The binder covered a surface of a Geobacteraceae Y1_Tnp domain-containing transposase that was built mostly from β-strands. An exposed strand edge ran beside a patch of aromatic and aliphatic side chains, with histidines along one side and charged helix and loop residues at the rim. All the structures and binding outcomes described here were computed, and none was measured.

Target sequence: MPRQPRLDIPDVLHHVIVRGIERRDIFAEDADKERFVASLSALLTKSATKCYAWALMSNHLHLLLMPTRVSLAETMRRLLTGYAVYFNRKYQRCGHLFQNRYKSILCGQP

Starting minibinder, 73 residues: MSKENDDYLKIIPDDVIEAFELHLKQEGDSKEIIKALKRFVKAVEKETKNPKVKKQLKKAKKFLKKLEKKLNQ

In silico complex, binder last:
Amino acid sequence: MPRQPRLDIPDVLHHVIVRGIERRDIFAEDADKERFVASLSALLTKSATKCYAWALMSNHLHLLLMPTRVSLAETMRRLLTGYAVYFNRKYQRCGHLFQNRYKSILCGQP
Amino acid sequence: MSKENDDYLKIIPDDVIEAFELHLKQEGDSKEIIKALKRFVKAVEKETKNPKVKKQLKKAKKFLKKLEKKLNQ
């Protein structure tokens, strides 16, 4: 069945927005941003998902992604969980880093 | 991933540039991607008050306009 949840439809652009819990910073320094981008790149390669843009702000981020065959939800889950573990370990935090899992807006409409 | 780019904003990363050039050859797909990038930039602009991000957004807008012009050649 090729038509599973719309978020998983190949070649559909998604505008993903992720926020830190309580509007807290999710990047404390440039090295954190570099770590996030490195993790993103590795996961995109493994999932054959393309990222056409990213914007990293201190307490939230935006991604423009085009998933192909791997669930966007699974890709985001691994990305955000991995980064949260990194950030919490580095800054001696416990608990949730992100507010809600993420928002996803389909952007492929003419 | 190359990071010669700005701290806060990247449009069409180096990893993706080859795939994007293929989309340019397929004119229809390129127009949709450029529209999505423009909306992406607008959304980020509405949410940021950071002067560095605003400066990067101005550069991104110029870049996208140049790409759109290239597509119409």

At the start, the binder's single strand paired with that edge, its Tyr8, Lys10 and Ile12 making backbone hydrogen bonds to target Leu56, Trp54 and Tyr52, respectively. Its first helix gathered around target Tyr52. Its second helix crossed the sheet, setting Phe40 into the hydrophobic patch and Glu47 against target His60 and His62. Each variant was made from, and compared with, the best design so far, called the reference. All mutations were in the binder.

## Variant 1

Carrying I11F, E32A and R39H, the binder was predicted to bind less well than the starting design. Its Ile11 had only grazed target Tyr52 and Ala53, its Glu32 had brushed target Leu13 and Gly108, and its Arg39 had no consistent partner. The variant could not be placed reliably on the target, and such marginal contacts did not explain why.

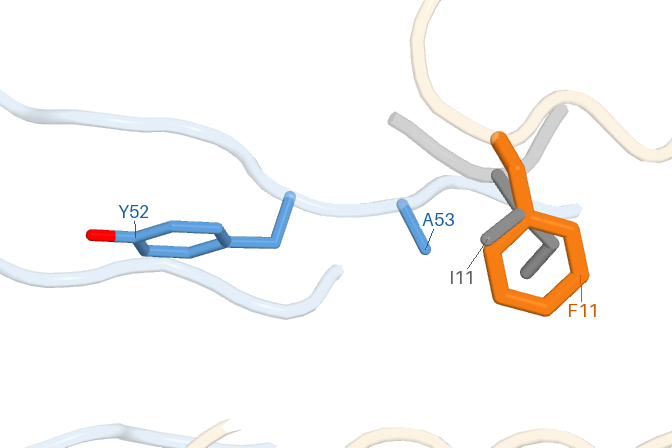
I11F beside target Tyr52 and Ala53, with the old side chain gray, the new one orange and target residues blue. Dashes in these pictures mark polar contacts in a single prediction; the text goes by what most predictions agree on, which may be fewer bonds.

## Variant 2

Given Y8K, K10S and E32A, the variant was expected to surpass the reference in binding. Binder Tyr8 had rested on target Lys33. Lysine kept that contact and the strand pairing, added packing on target Asp30 and Trp54, and formed a salt bridge with Asp30. Binder Ser10 held target Trp54 as its predecessor had, while Ala32 stayed peripheral. The binder's N-terminal loop also gained contacts with target Ala28 and Asp30.

A flexible cation beside an aspartate was a plausible source of the gain, though it was not tested alone. All three mutations were carried forward.

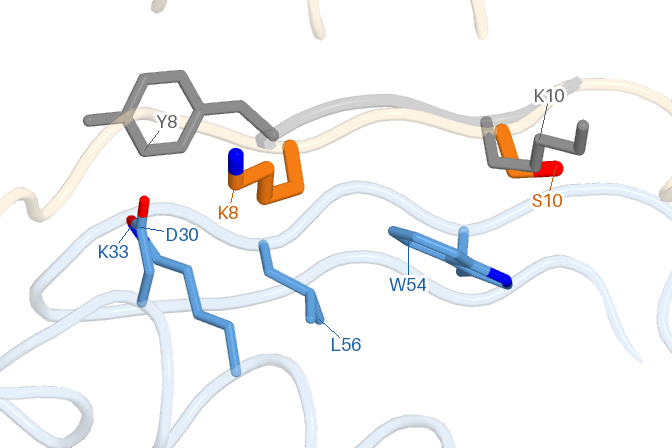
Y8K and K10S with target Asp30, Lys33, Trp54 and Leu56.

## Variant 3

When A36I, L37M and E47K were applied, modelled binding weakened greatly. Binder Ala36 had fitted against target Leu64 and Cys107, and binder Leu37 against target Tyr52 and Leu64, while Glu47 hydrogen-bonded to the target's His60 and His62. No trustworthy complex emerged. A β-branched isoleucine may have crowded the alanine's site, and lysine could not accept hydrogen bonds as glutamate did.

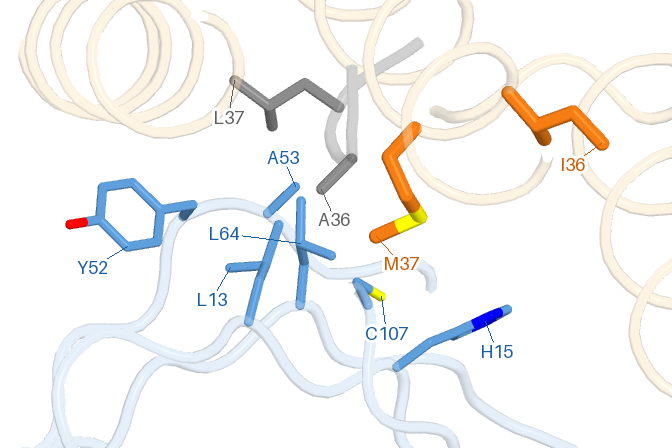
L37M and A36I among target residues including Tyr52, Leu64 and Cys107.

## Variant 4

With D6L, D29Y and F40W introduced, predicted affinity fell sharply. Binder Phe40 had nestled among target His15, Ala53, Trp54, Ala55, His62, Leu63 and Leu64. Tryptophan kept most of these but lost Leu63, perhaps because the larger ring seated less deeply.

In the binder's loop, Leu6 gave up the hydrogen bond to target Asp30 and lay on target Ala28 and Glu29, which binder Asn5 no longer packed against. Binder position 29 made no stable contact before or after, leaving the loop and the ring as the likelier causes.

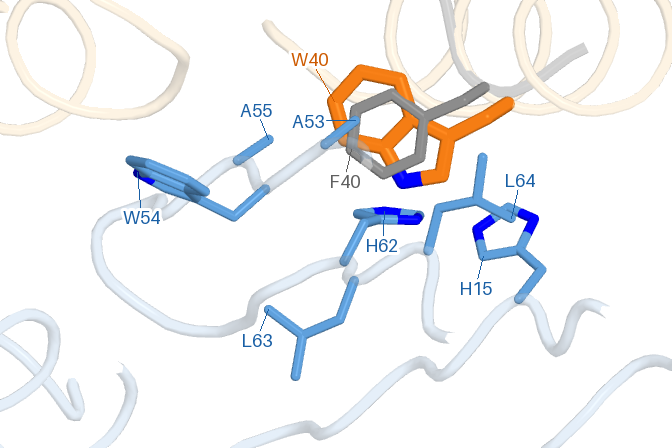
F40W in the patch formed by target His15, Ala53 to Ala55 and His62 to Leu64.

## Variant 5

Consider E4N and D7W, which together hurt predicted binding. Asparagine at binder position 4 removed a like charge near target Asp30, but the backbone hydrogen bond to that residue went too. Binder Trp7 leaned on target Met57 as aspartate had, finding no new partner for its bulk. Binder Asn5 also lost contacts with target Phe27, Ala28 and Glu29, suggesting a loosened loop.

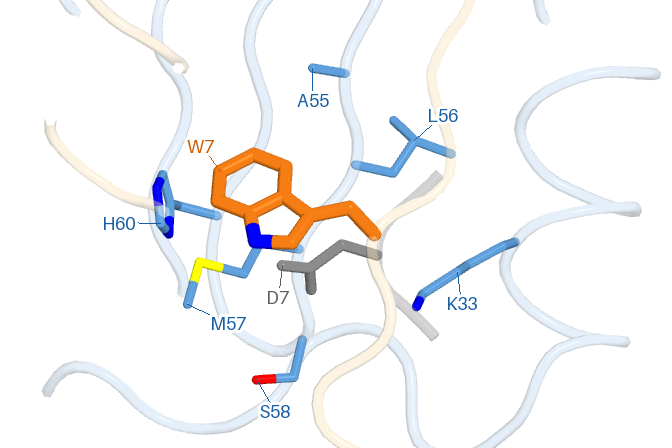
D7W near target Leu56, Met57, Ser58 and His60.

## Variant 6

Bearing P13G and A36P, the binder was predicted to engage the target far less readily. Glycine lost the packing of binder Pro13 on target Tyr52, and binder Pro36 exchanged target Leu64 for Leu13 while keeping Cys107. The binder shifted, and its Asn5 again shed contacts. Either backbone change could have been responsible, since glycine adds flexibility at the start of the first helix and proline removes an amide hydrogen within the second.

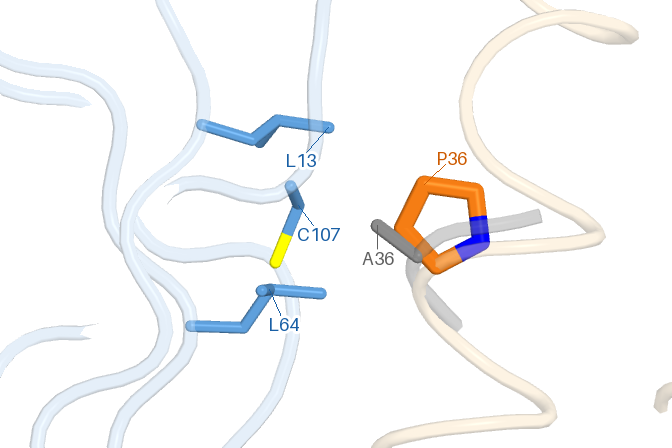
A36P with target Leu13, Leu64 and Cys107.

## Variant 7

Carrying K3M, F20L and I33E, the binder was severely impaired in computed binding. In the reference, its Lys3 formed a salt bridge with target Glu29, its Phe20 lay against target Tyr52, and its Ile33 touched target Leu13, Tyr52 and Met66. The variant had no dependable placement. Putting a carboxylate among those nonpolar groups was probably costly, although the missing positive charge and aromatic ring could also have contributed.

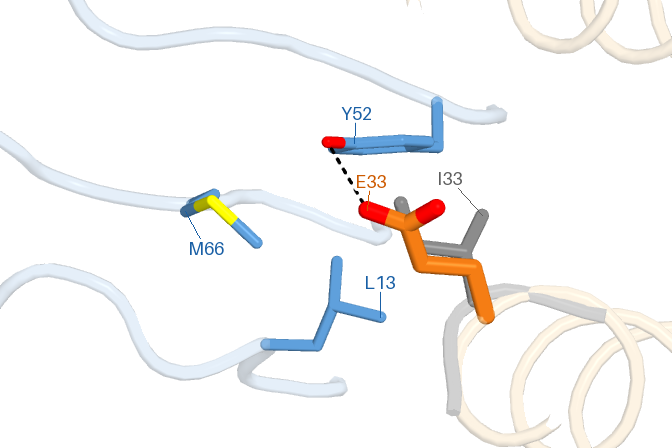
I33E facing target Leu13, Tyr52 and Met66.

## Variant 8

Given E4K and E47T, the variant was expected to fall short of the reference in binding. Binder Lys4 kept the backbone bond to target Asp30 while removing the like charge, and binder Thr47 still hydrogen-bonded to target His60 and His62. Elsewhere, binder Arg39 came off target Ile105. With so much preserved, the contacts offered no clear explanation.

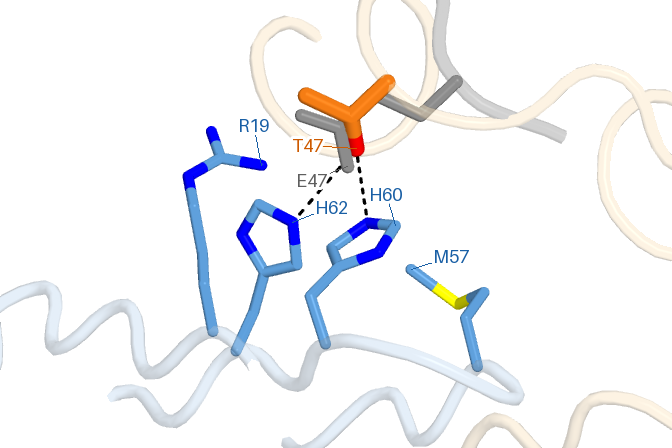
E47T with target Arg19, Met57, His60 and His62.

## Variant 9

When E4K and P13L were applied, the predicted association became much weaker. This time binder Lys4 lost the backbone bond to target Asp30, and binder Asp6 lost its hydrogen bond there too. Leucine at binder position 13 did not take over proline's contact with target Tyr52, and the binder shifted. Both glycine and leucine had now accompanied a shift, hinting that the proline ring helped set the junction between strand and helix.

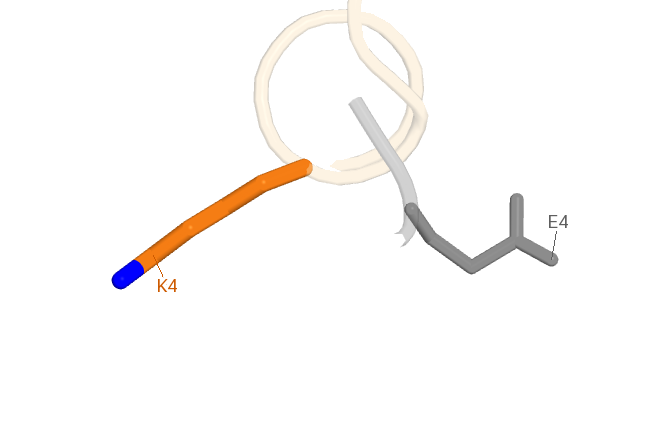
E4K, with the old binder laid onto the new pose and no target residue close enough to draw.

## Variant 10

With N5M and E47M introduced, computed affinity dropped steeply. Binder Asn5 had hydrogen-bonded to the backbone of target Phe27 and Ala28 and to target Lys33, while binder Glu47 engaged the histidine pair. The complex could no longer be modelled with confidence. Methionine is a poor substitute for an amide or carboxylate in hydrogen bonding, so either polar site, or both, may have given way.

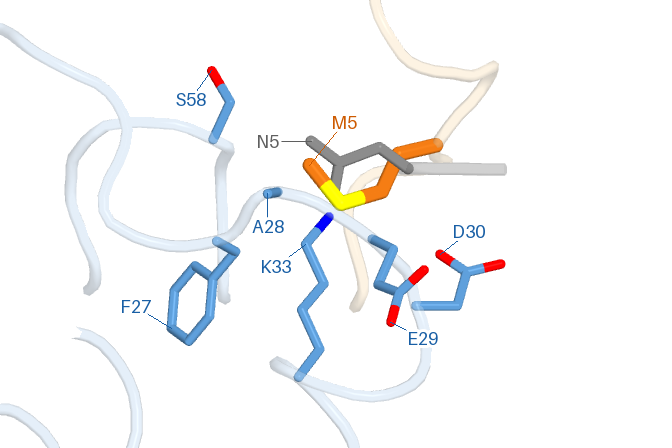
N5M beside target Phe27 to Asp30, Lys33 and Ser58.

## Variant 11

Take K8H and A43I, a pair that badly hurt modelled binding. Binder His8 kept the backbone pairing with target Leu56 and hydrogen-bonded to target Lys33, but lost the Asp30 salt bridge and the Trp54 packing, as might be expected of a shorter, mostly neutral side chain. Binder Asn5 lost contacts as well. Binder Ile43 pressed on target His15, which alanine had only skimmed, though whether this was useful packing or crowding remained unclear.

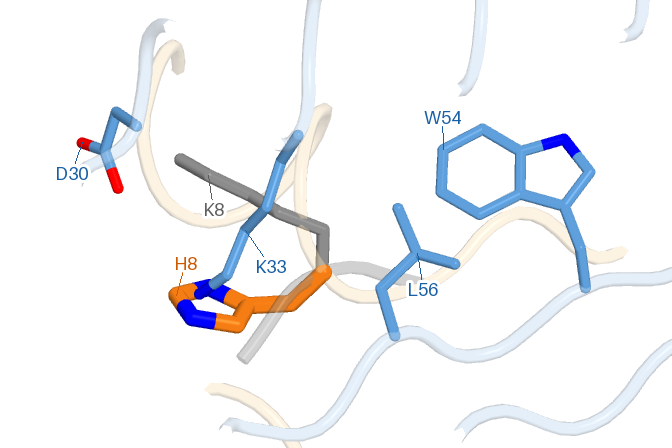
K8H with target Asp30, Lys33, Trp54 and Leu56.

## Variant 12

Bearing L9F, D15P and K35M, the binder was predicted to bind more readily. The mutated sites did little to explain it. Binder Leu9 had packed against target Ala55, whereas phenylalanine only brushed Trp54 and Ala55, and binder positions 15 and 35 had no lasting contact before or after.

Elsewhere, binder Ile12 reached target Cys51 and binder Glu27 reached target Lys50, while some packing on target Lys33 and Ile105 was lost. Proline often suits a helix's first turn and may have adjusted how the first helix sat. This variant became the reference, with all three mutations retained.

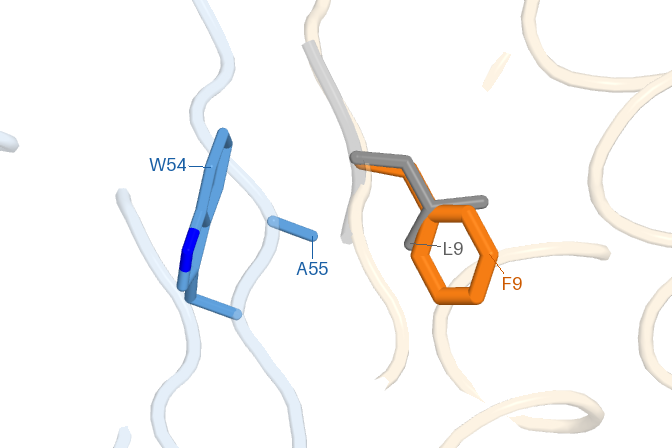
L9F next to target Trp54 and Ala55.

## Variant 13

Carrying N5W, I11Y and R39V, the binder was greatly impaired in predicted binding and adopted a different pose. Its Asn5 had tied the loop to target Phe27 and Lys33, whereas its Ile11 and Arg39 had made only glancing contacts. None of the replacements held the target steadily. Exchanging a compact hydrogen-bonding amide for an indole was a reasonable suspect, although an aromatic residue at binder position 11 had also featured in an earlier setback.

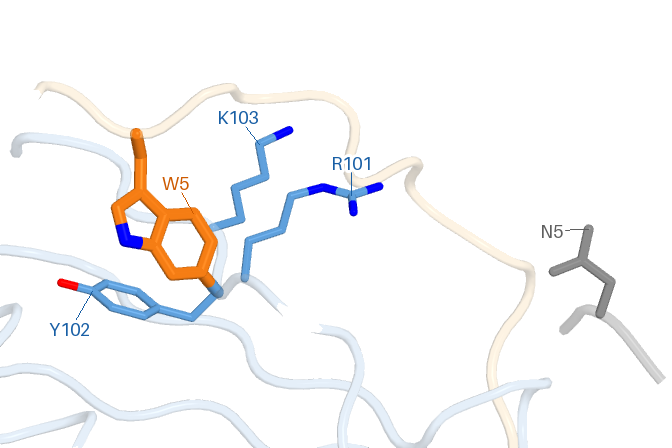
N5W, with the old binder laid onto the new pose and target Arg101, Tyr102 and Lys103 drawn.

## Variant 14

Given N5D, D6K and E27G, the variant was expected to bind less well than the reference. Binder Asp5 kept none of asparagine's contacts despite its similar size, possibly because its side chain was charged and could not donate a hydrogen bond. Binder Lys6 still bonded to target Lys33 but no longer to Asp30, and binder Gly27 gave up a salt bridge to target Lys50. The bridge from binder Lys8 to target Asp30 also broke, and a new one from binder Lys3 to target Asp25 apparently did not compensate.

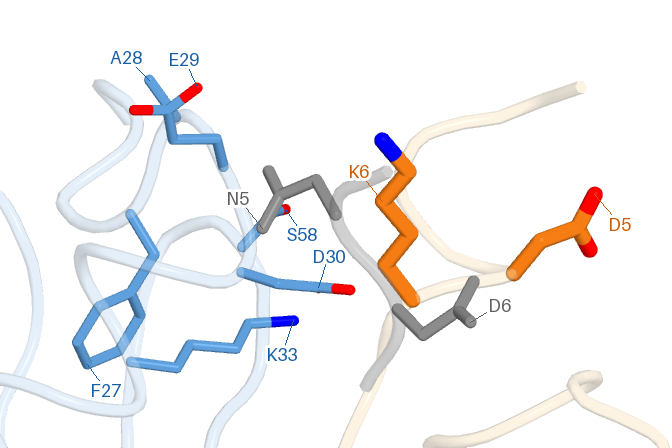
D6K and N5D beside target Phe27 to Asp30 and Lys33.

## Variant 15

When E4K, S10Y and A43N were applied, modelled binding weakened drastically. Binder Lys4 and Tyr10 preserved the backbone bonds to target Asp30 and Trp54, and binder Asn43 pressed on target His15. Packing was gained on target Lys33 and Tyr52 and lost on Lys50, which hardly accounted for so large a fall. Both enlargements of binder Ala43 had now accompanied large losses, so crowding near target His15 was possible, though unproven.

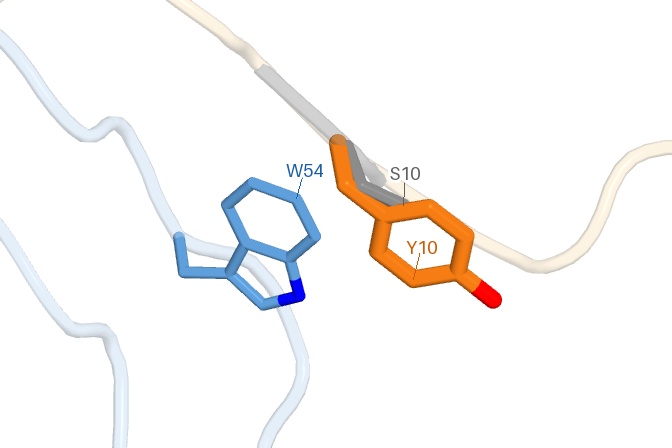
S10Y against target Trp54.

## Variant 16

With A32P and I33F introduced, predicted affinity rose. Binder Phe33 lay against target Leu13 and Tyr52, as isoleucine had, and its broad ring may have fitted that nonpolar surface better. Binder Pro32 only grazed target Gly108, so any benefit from it more likely came from stiffening the start of the second helix.

Binder Lys8 gained packing on target Asp30 and Lys33, although binder Glu27 left target Lys50 and binder Ala36 left target Leu64. Neither mutation could be credited alone, and both passed into the new reference.

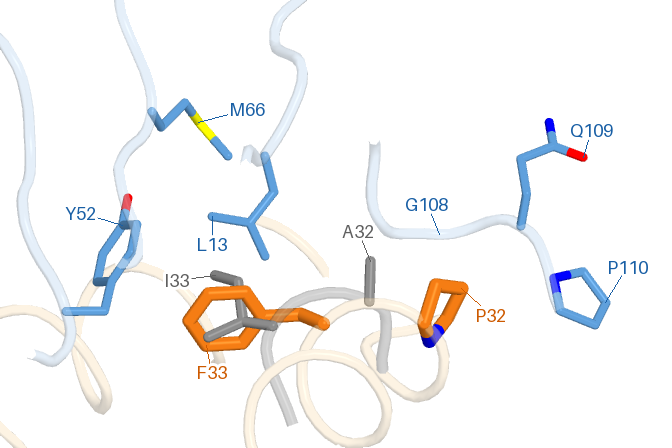
I33F and A32P with target Leu13, Tyr52, Met66 and Gly108.

## Variant 17

Consider N5Y and H23I, which together did great harm to predicted binding. Tyrosine lost the contacts that binder Asn5 had made with target Phe27, Ala28, Glu29 and Lys33. The binder shifted, and its Glu4 and Asp6 lost their hydrogen bonds to target Asp30, while new packing appeared on target Ala55 and His62. Binder position 23 had no stable contact in either design, which pointed toward the loop without excluding an effect on the first helix.

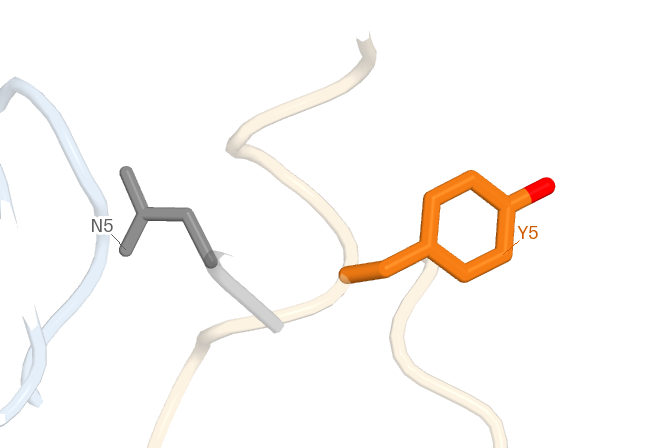
N5Y, with the old binder laid onto the new pose and no target residue near enough to show.

## The final design and what the target wanted

Variant 16 was the best overall, with a confidently modelled interface and far better predicted binding than the start. It differed from the starting design by Y8K, L9F, K10S, D15P, E32P (by way of alanine), I33F and K35M.

Final sequence: MSKENDDKFSIIPDPVIEAFELHLKQEGDSKPFIMALKRFVKAVEKETKNPKVKKQLKKAKKFLKKLEKKLNQ

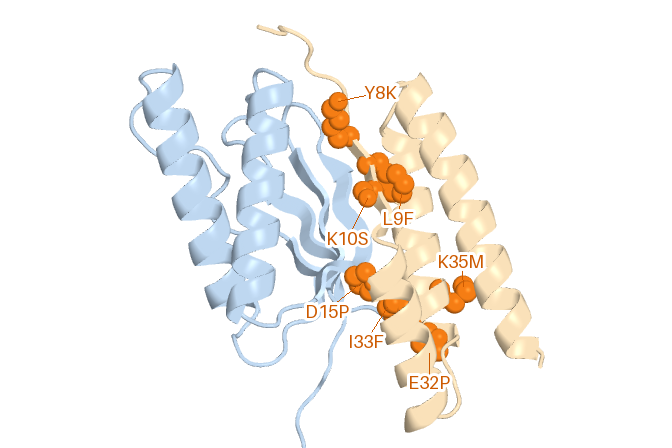
The final complex, with the target pale blue, the binder pale orange and side chains that differ from the start as orange spheres.

The predictions favored a binder strand paired through positions 8, 10 and 12 with target Leu56, Trp54 and Tyr52. Lysine at 8 added a salt bridge to target Asp30, serine sufficed at 10, and isoleucine at 12 supplied nonpolar packing. Ahead of the strand, they favored keeping binder Glu4, Asn5 and Asp6, whose hydrogen bonds held the target's rim despite the nearby negative charge. Every variant that replaced Asn5 fared worse.

Across the sheet, the preferred binder offered closely fitted hydrophobic side chains: Phe40 in the central patch, Phe33 on target Leu13 and Tyr52, Leu37 on target Leu64, a small Ala36 by target Cys107, and Val44 on target Ala55 and Met57. Binder Pro15, Val16 and Ala19 covered target Tyr52, and binder Glu47 provided a polar partner for target His60 and His62.

Because mutations always came in groups, the cautions remained inferences. The predictions favored binders that avoided a charge at 33, extra bulk at 36, 40 or 43, aromatics at 11, and replacement of Pro13 or Glu47. New prolines were accommodated near the helix starts, at 15 and 32, but appeared best avoided deeper in the helix at 36.